# Side-chain edits in a minibinder against a JAB domain-containing protein

Target, a JAB domain-containing protein: MIEAGVVIDTDGKPIHWHLPPGRSGGSLPDSRELWTIIWENRDRISGFAHTHPWNGDAWPSGTDITTFEAIEAALGRELSWWVVTLDQVALIRRDHDTHGPPYQWGVHKLRANEPEPAWVDRLRELSRGSTP

Starting design, a 75-residue minibinder: QRFRDDPISDELFDRIAEKLKRRIDQVTDPADALYLPFQLAAFRVAYRRGELPDFDDDIDVDDIVDAISRLLRFS

The target site includes a hydrophobic patch formed by W35, W39, A74 and L75, with R32 nearby, and a more polar helical face bearing T66 and E69. The binder's second helix lies across these surfaces. Its C-terminal tail reaches a pocket lined by target residues L28, F48, H50, T67, F68 and W81.

Every structure described here, and every gain, loss or neutral effect, is a computational estimate rather than a measurement. Each variant is made from, and compared with, the working design, meaning the best design up to that point.

## S75→Y

When S75→Y is modeled, the complex is destabilized. The binder's terminal serine hydrogen-bonds to target S61 and, through its backbone, to H52 and D64. Tyrosine makes backbone bonds to these residues and adds packing against target G26, which apparently does not compensate for losing the small polar side chain. Serine stays.

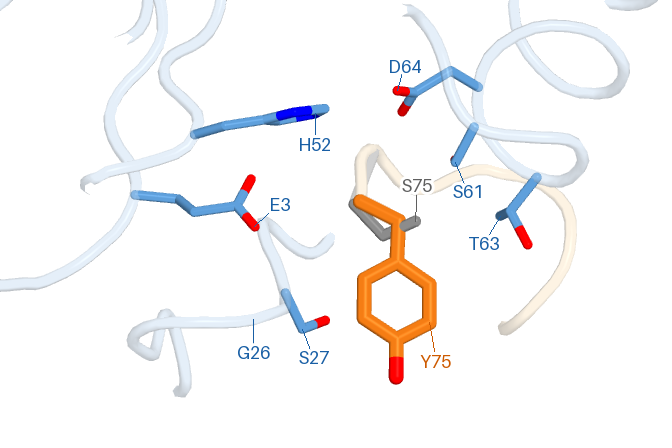
S75→Y, with the old side chain in gray, the new one in orange and target residues, including G26, H52, S61 and D64, in blue. Throughout, dashed lines are the polar contacts of just the one model drawn; some don't hold up in repeat predictions, and the text doesn't count them.

## A42→D

Predicted binding after A42→D is far worse than that of the working design. The alanine, in the second helix, only grazes target A70. The variant cannot be placed reliably on the target, so its contacts are unknown, but a carboxylate may be poorly accommodated so near a nonpolar side chain. The edit is discarded.

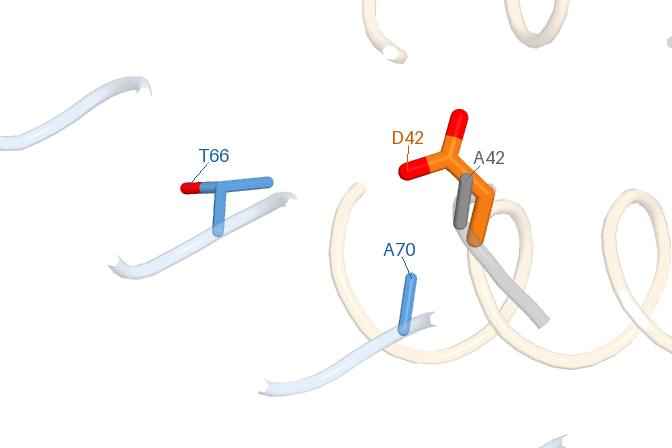
A42→D beside target T66 and A70.

## S75→R

Bearing S75→R, the binder is predicted to bind with about the same strength. Like tyrosine, arginine bonds to target S61 through the backbone, but it also hydrogen-bonds to the backbone of target G26 and rests against S27. That added polar contact may offset the loss of serine. The working design is unchanged.

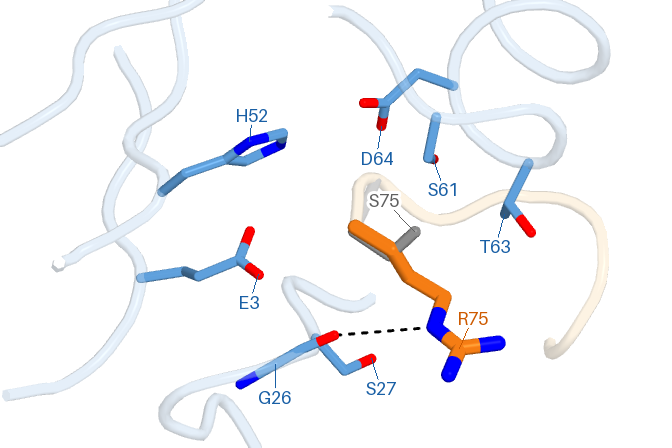
S75→R among target G26, S27, H52, S61 and D64.

## V45→A and R48→E

The change is V45→A with R48→E, and the predicted effect is a looser hold. In the second helix, valine packs against target T66, E69 and A70, while arginine forms a salt bridge with E69. Alanine scarcely reaches this surface, and glutamate, which shares the charge of E69, finds no lasting partner. Either loss could be responsible, and neither edit is kept.

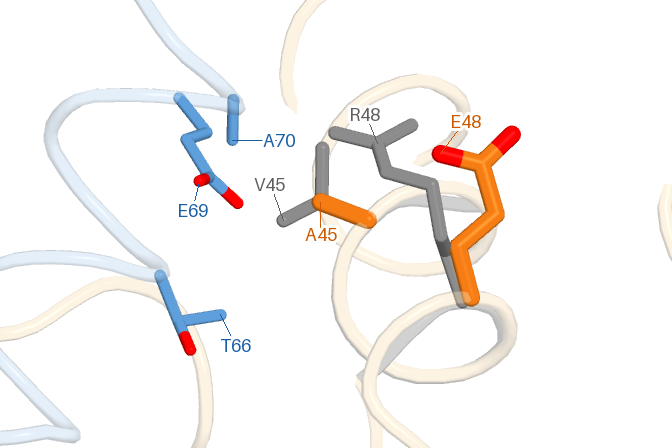
V45→A and R48→E opposite target T66, E69 and A70.

## L34→I and D62→P

L34→I with D62→P leaves the computed hold on the target tighter. Leucine, in the second helix, contacts target W39, whereas the β-branched isoleucine also engages W35 and T36. Binder position 62, in the third helix, has no stable target contact before or after. Broader packing is a plausible cause, although the edits are not tested separately. Both enter the working design.

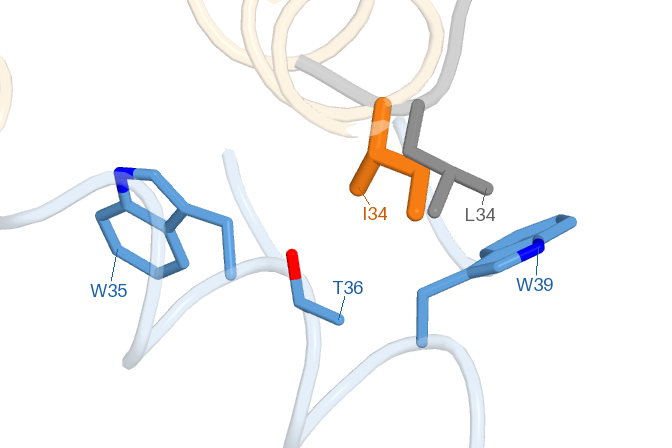
L34→I against target W35, T36 and W39.

## L72→Y

Following L72→Y, the modeled complex is far less stable. This tail leucine lies against target W35 and T67; tyrosine keeps T67 but exchanges W35 for A70. The second helix also suffers: binder Y35 loses its hydrogen bond to target D30, and binder A41 and V45 lose their packing on target A70 and T66, respectively. The ring may disturb the seating of that helix. Leucine is retained.

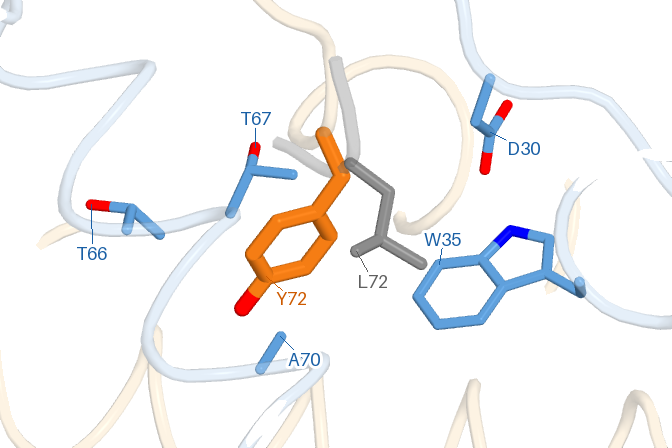
L72→Y near target D30, W35, T66, T67 and A70.

## Y35→L

When Y35→L is modeled, the stability of the complex is essentially unaffected. The tyrosine, in the second helix, hydrogen-bonds to target D30 and lies against R32 and W35. Leucine preserves only the W35 contact, while binder F38 gains packing on target I38. The hydroxyl and aromatic ring therefore seem dispensable, but the edit is not adopted.

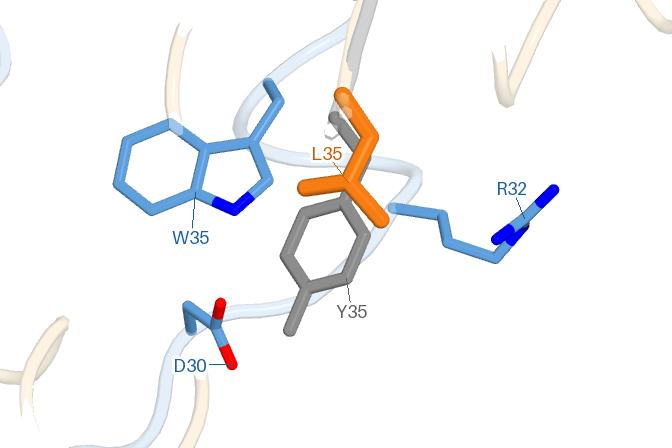
Y35→L beside target D30, R32 and W35.

## F74→M

Computed binding after F74→M is worse than that of the working design. Phenylalanine occupies the pocket that receives the tail. Methionine keeps the backbone hydrogen bond to target L28 and most pocket contacts, but no longer packs against L28. Binder A31 also loses contact with target R32, and binder Y35 its bond to target D30. A flexible chain probably fills the largely aromatic pocket less well than a ring, and phenylalanine stays.

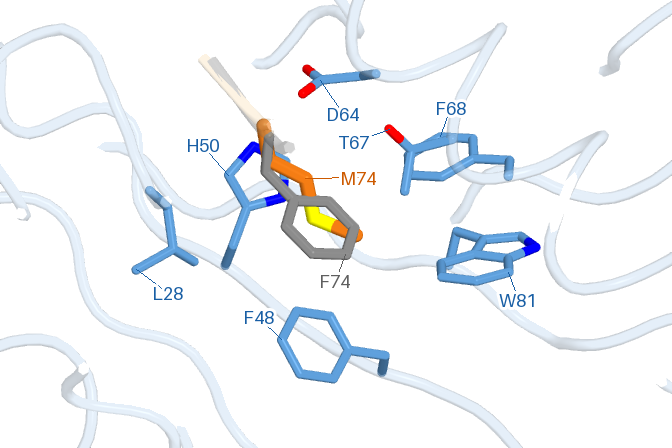
F74→M among target L28, F48, H50, T67, F68 and W81.

## Y35→N

Bearing Y35→N, the binder is expected to bind with roughly unchanged strength. Asparagine gives up tyrosine's contacts with target D30 and R32, but both touches and hydrogen-bonds to W35. Elsewhere, binder R49 gains packing on target T66, and binder A31 parts from target R32. As with leucine, contact with target W35 may suffice. The working design keeps tyrosine.

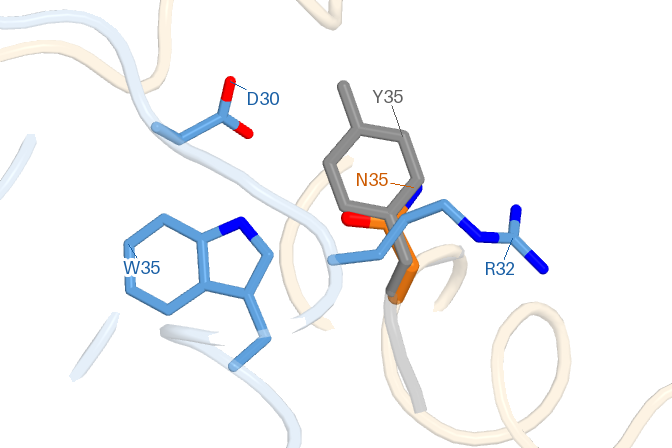
Y35→N beside target D30, R32 and W35.

## D32→E

The change is D32→E, and the predicted effect is a tighter hold. Both acids, early in the second helix, form a salt bridge with target R32, and binder Y35 loses its hydrogen bond to target D30. The contacts alone do not explain the gain, though the longer glutamate may permit better salt-bridge geometry. The edit is carried forward.

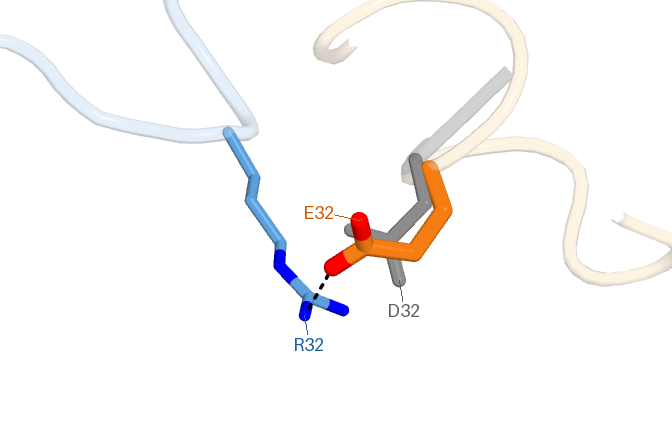
D32→E facing target R32.

## V45→H

V45→H leaves the modeled hold on the target far looser. Histidine touches and hydrogen-bonds to target E69 but abandons valine's packing on T66 and A70. Binder R48 loses its salt bridge with target E69, and binder R49 its contact with target I65. The larger polar ring may compete for E69 while fitting the surface poorly. Valine remains.

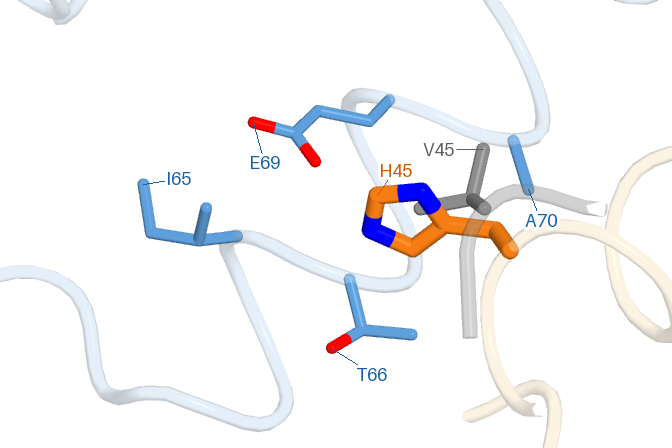
V45→H opposite target I65, T66, E69 and A70.

## P37→I

Following P37→I, the complex is predicted to be more stable. Proline only brushes target A74, whereas isoleucine packs against target W39. Binder F38 now reaches W39 too, although binder R49 loses contact with target I65. Better coverage of the tryptophan probably helps, and removing a proline may also relax the second helix. The edit joins the working design.

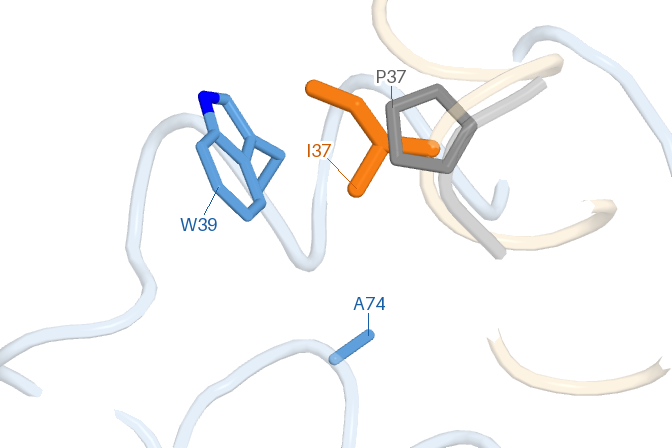
P37→I near target W39 and A74.

## R23→E

When R23→E is modeled, the complex is about as stable as before. Neither side chain at this first-helix position makes a persistent target contact, which probably explains why the charge reversal matters so little. Arginine is kept.

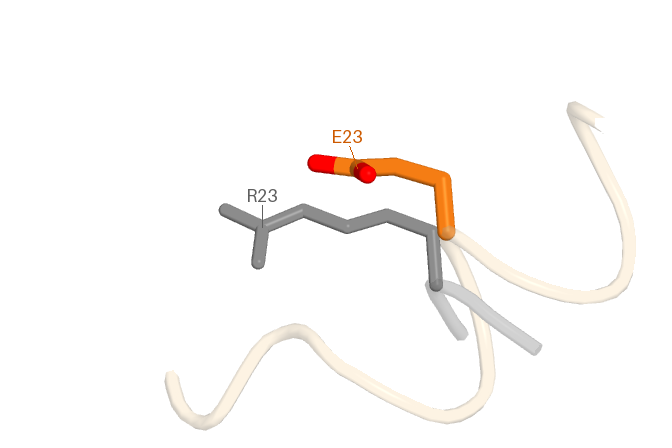
R23→E, with no target residue close enough to be drawn.

## A42→G and R49→K

Predicted binding after A42→G with R49→K is better than that of the working design. Glycine, like alanine, only skims target A70. Lysine, at the end of the second helix, preserves arginine's hydrogen bond to target T66 and salt bridge with E69, and adds packing against E69. In the tail, binder L72 and S75 lose packing on target W35 and T63, respectively. Lysine may fit more closely, or glycine may leave useful room where aspartate was not tolerated; their contributions cannot be separated. Both are carried forward.

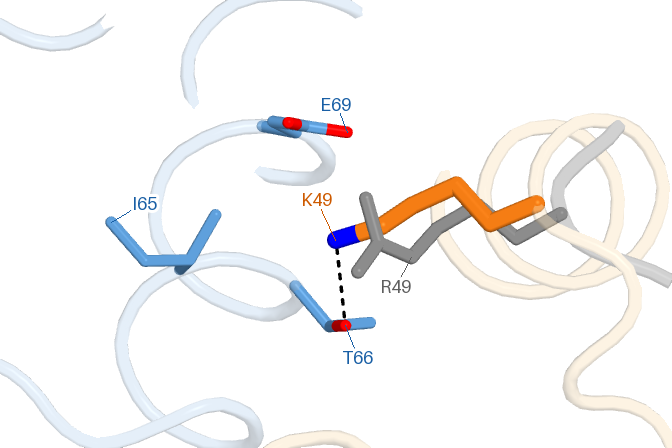
R49→K beside target I65, T66 and E69.

## Q39→I

Bearing Q39→I, the binder has much the same computed affinity. The glutamine, in the second helix, makes only glancing contact with target D30 and W35. Isoleucine makes none that lasts, while binder L72 regains packing on target W35. The position appears peripheral, and the edit is not retained.

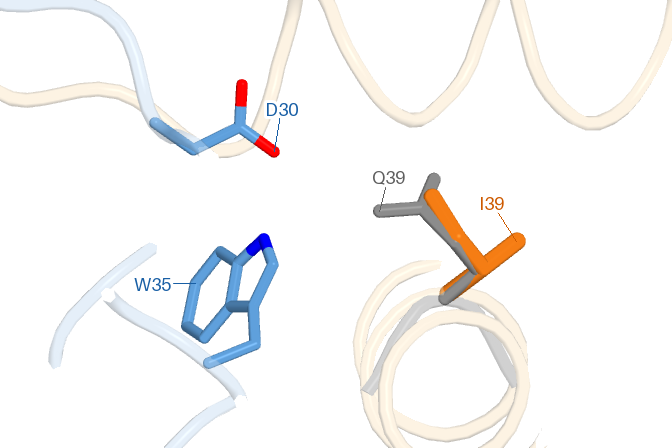
Q39→I near target D30 and W35.

## L72→S

The change is L72→S, and the predicted effect is a far looser hold. In the working design, leucine now only lightly touches target D30, W35, T67 and A70. Serine packs against W35, and binder S75 recovers its contact with target T63, so the contacts do not explain the loss. Leucine may help position the tail against the rest of the binder, and it stays.

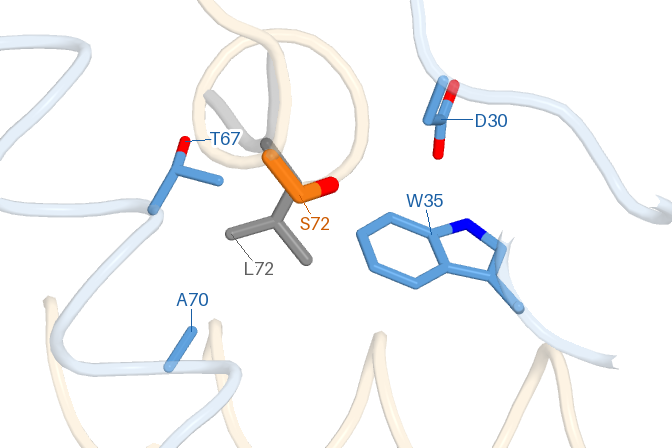
L72→S among target D30, W35, T67 and A70.

## L12→A and F13→A

L12→A with F13→A leaves the predicted hold about as it was. Neither first-helix position engages the target steadily, before or after truncation. This suggests little role in recognition, but does not establish that the binder's own fold is unaffected. Neither edit is kept.

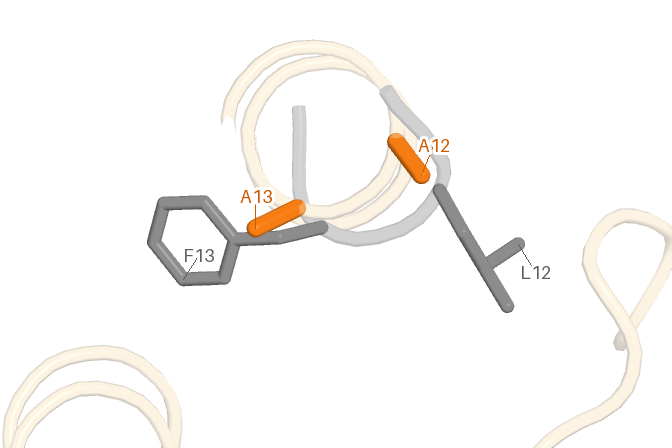
L12→A and F13→A, with no target residue near enough to be shown.

## L72→Q

Following L72→Q, the modeled complex is far less stable. Glutamine replaces leucine's light contacts with packing on target A70. Binder A41 gains contact with target A73, but binder R48 loses its salt bridge with target E69, suggesting a shift of the second helix. Together with tyrosine and serine, this points to a need for leucine's aliphatic shape. The edit is discarded.

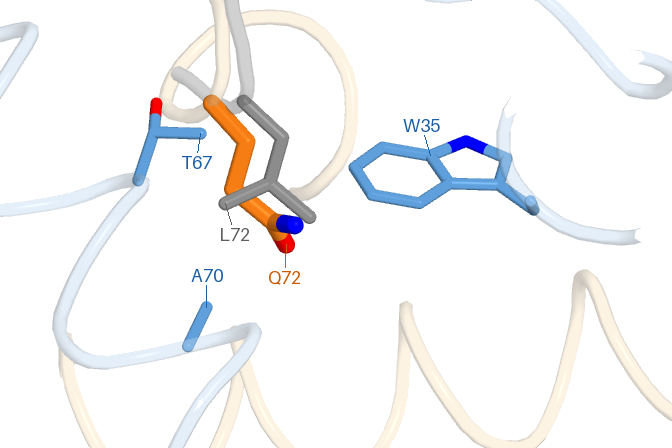
L72→Q near target W35, T67 and A70.

## The design with D32→E, L34→I, P37→I, A42→G, R49→K and D62→P

The best design overall carries these six edits. It is predicted to bind far better than the starting design, and its interface is modeled with confidence.

Final design: QRFRDDPISDELFDRIAEKLKRRIDQVTDPAEAIYLIFQLAGFRVAYRKGELPDFDDDIDVPDIVDAISRLLRFS

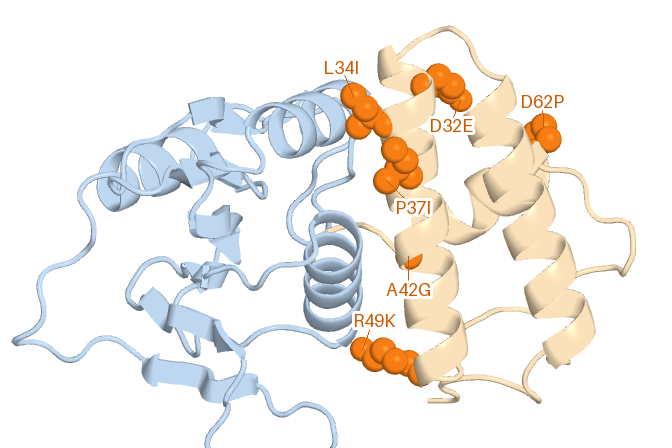
The final complex, with the target in pale blue, the binder in pale orange and the side chains that differ from the start as orange spheres.

On the target's hydrophobic patch, the predictions favor branched nonpolar side chains alongside an aromatic one. Binder I34 and I37 cover target W39, while binder F38, never itself edited, spans target W35, I38, W39, I71, A74 and L75. Complementary charges flank this core: glutamate at binder position 32 pairs with target R32, and binder R48 and K49 pair with target E69, with the binder's compact V45 packed beside them. Binder K49 and E51 also hydrogen-bond to target T66. The support for binder I34, G42, K49 and P62 comes only from paired edits.

In the binder's tail, the predictions favor leucine at 72 despite its sparse contacts, phenylalanine at 74 to fill the pocket, and serine or arginine at 75. Binder positions 12, 13, 23, 35 and 39 tolerate the replacements tried. The predictions most strongly disfavor aspartate at 42, histidine at 45, and tyrosine, serine or glutamine at 72. They also weigh against methionine at 74, tyrosine at 75, and shrinking V45 while reversing the charge of R48.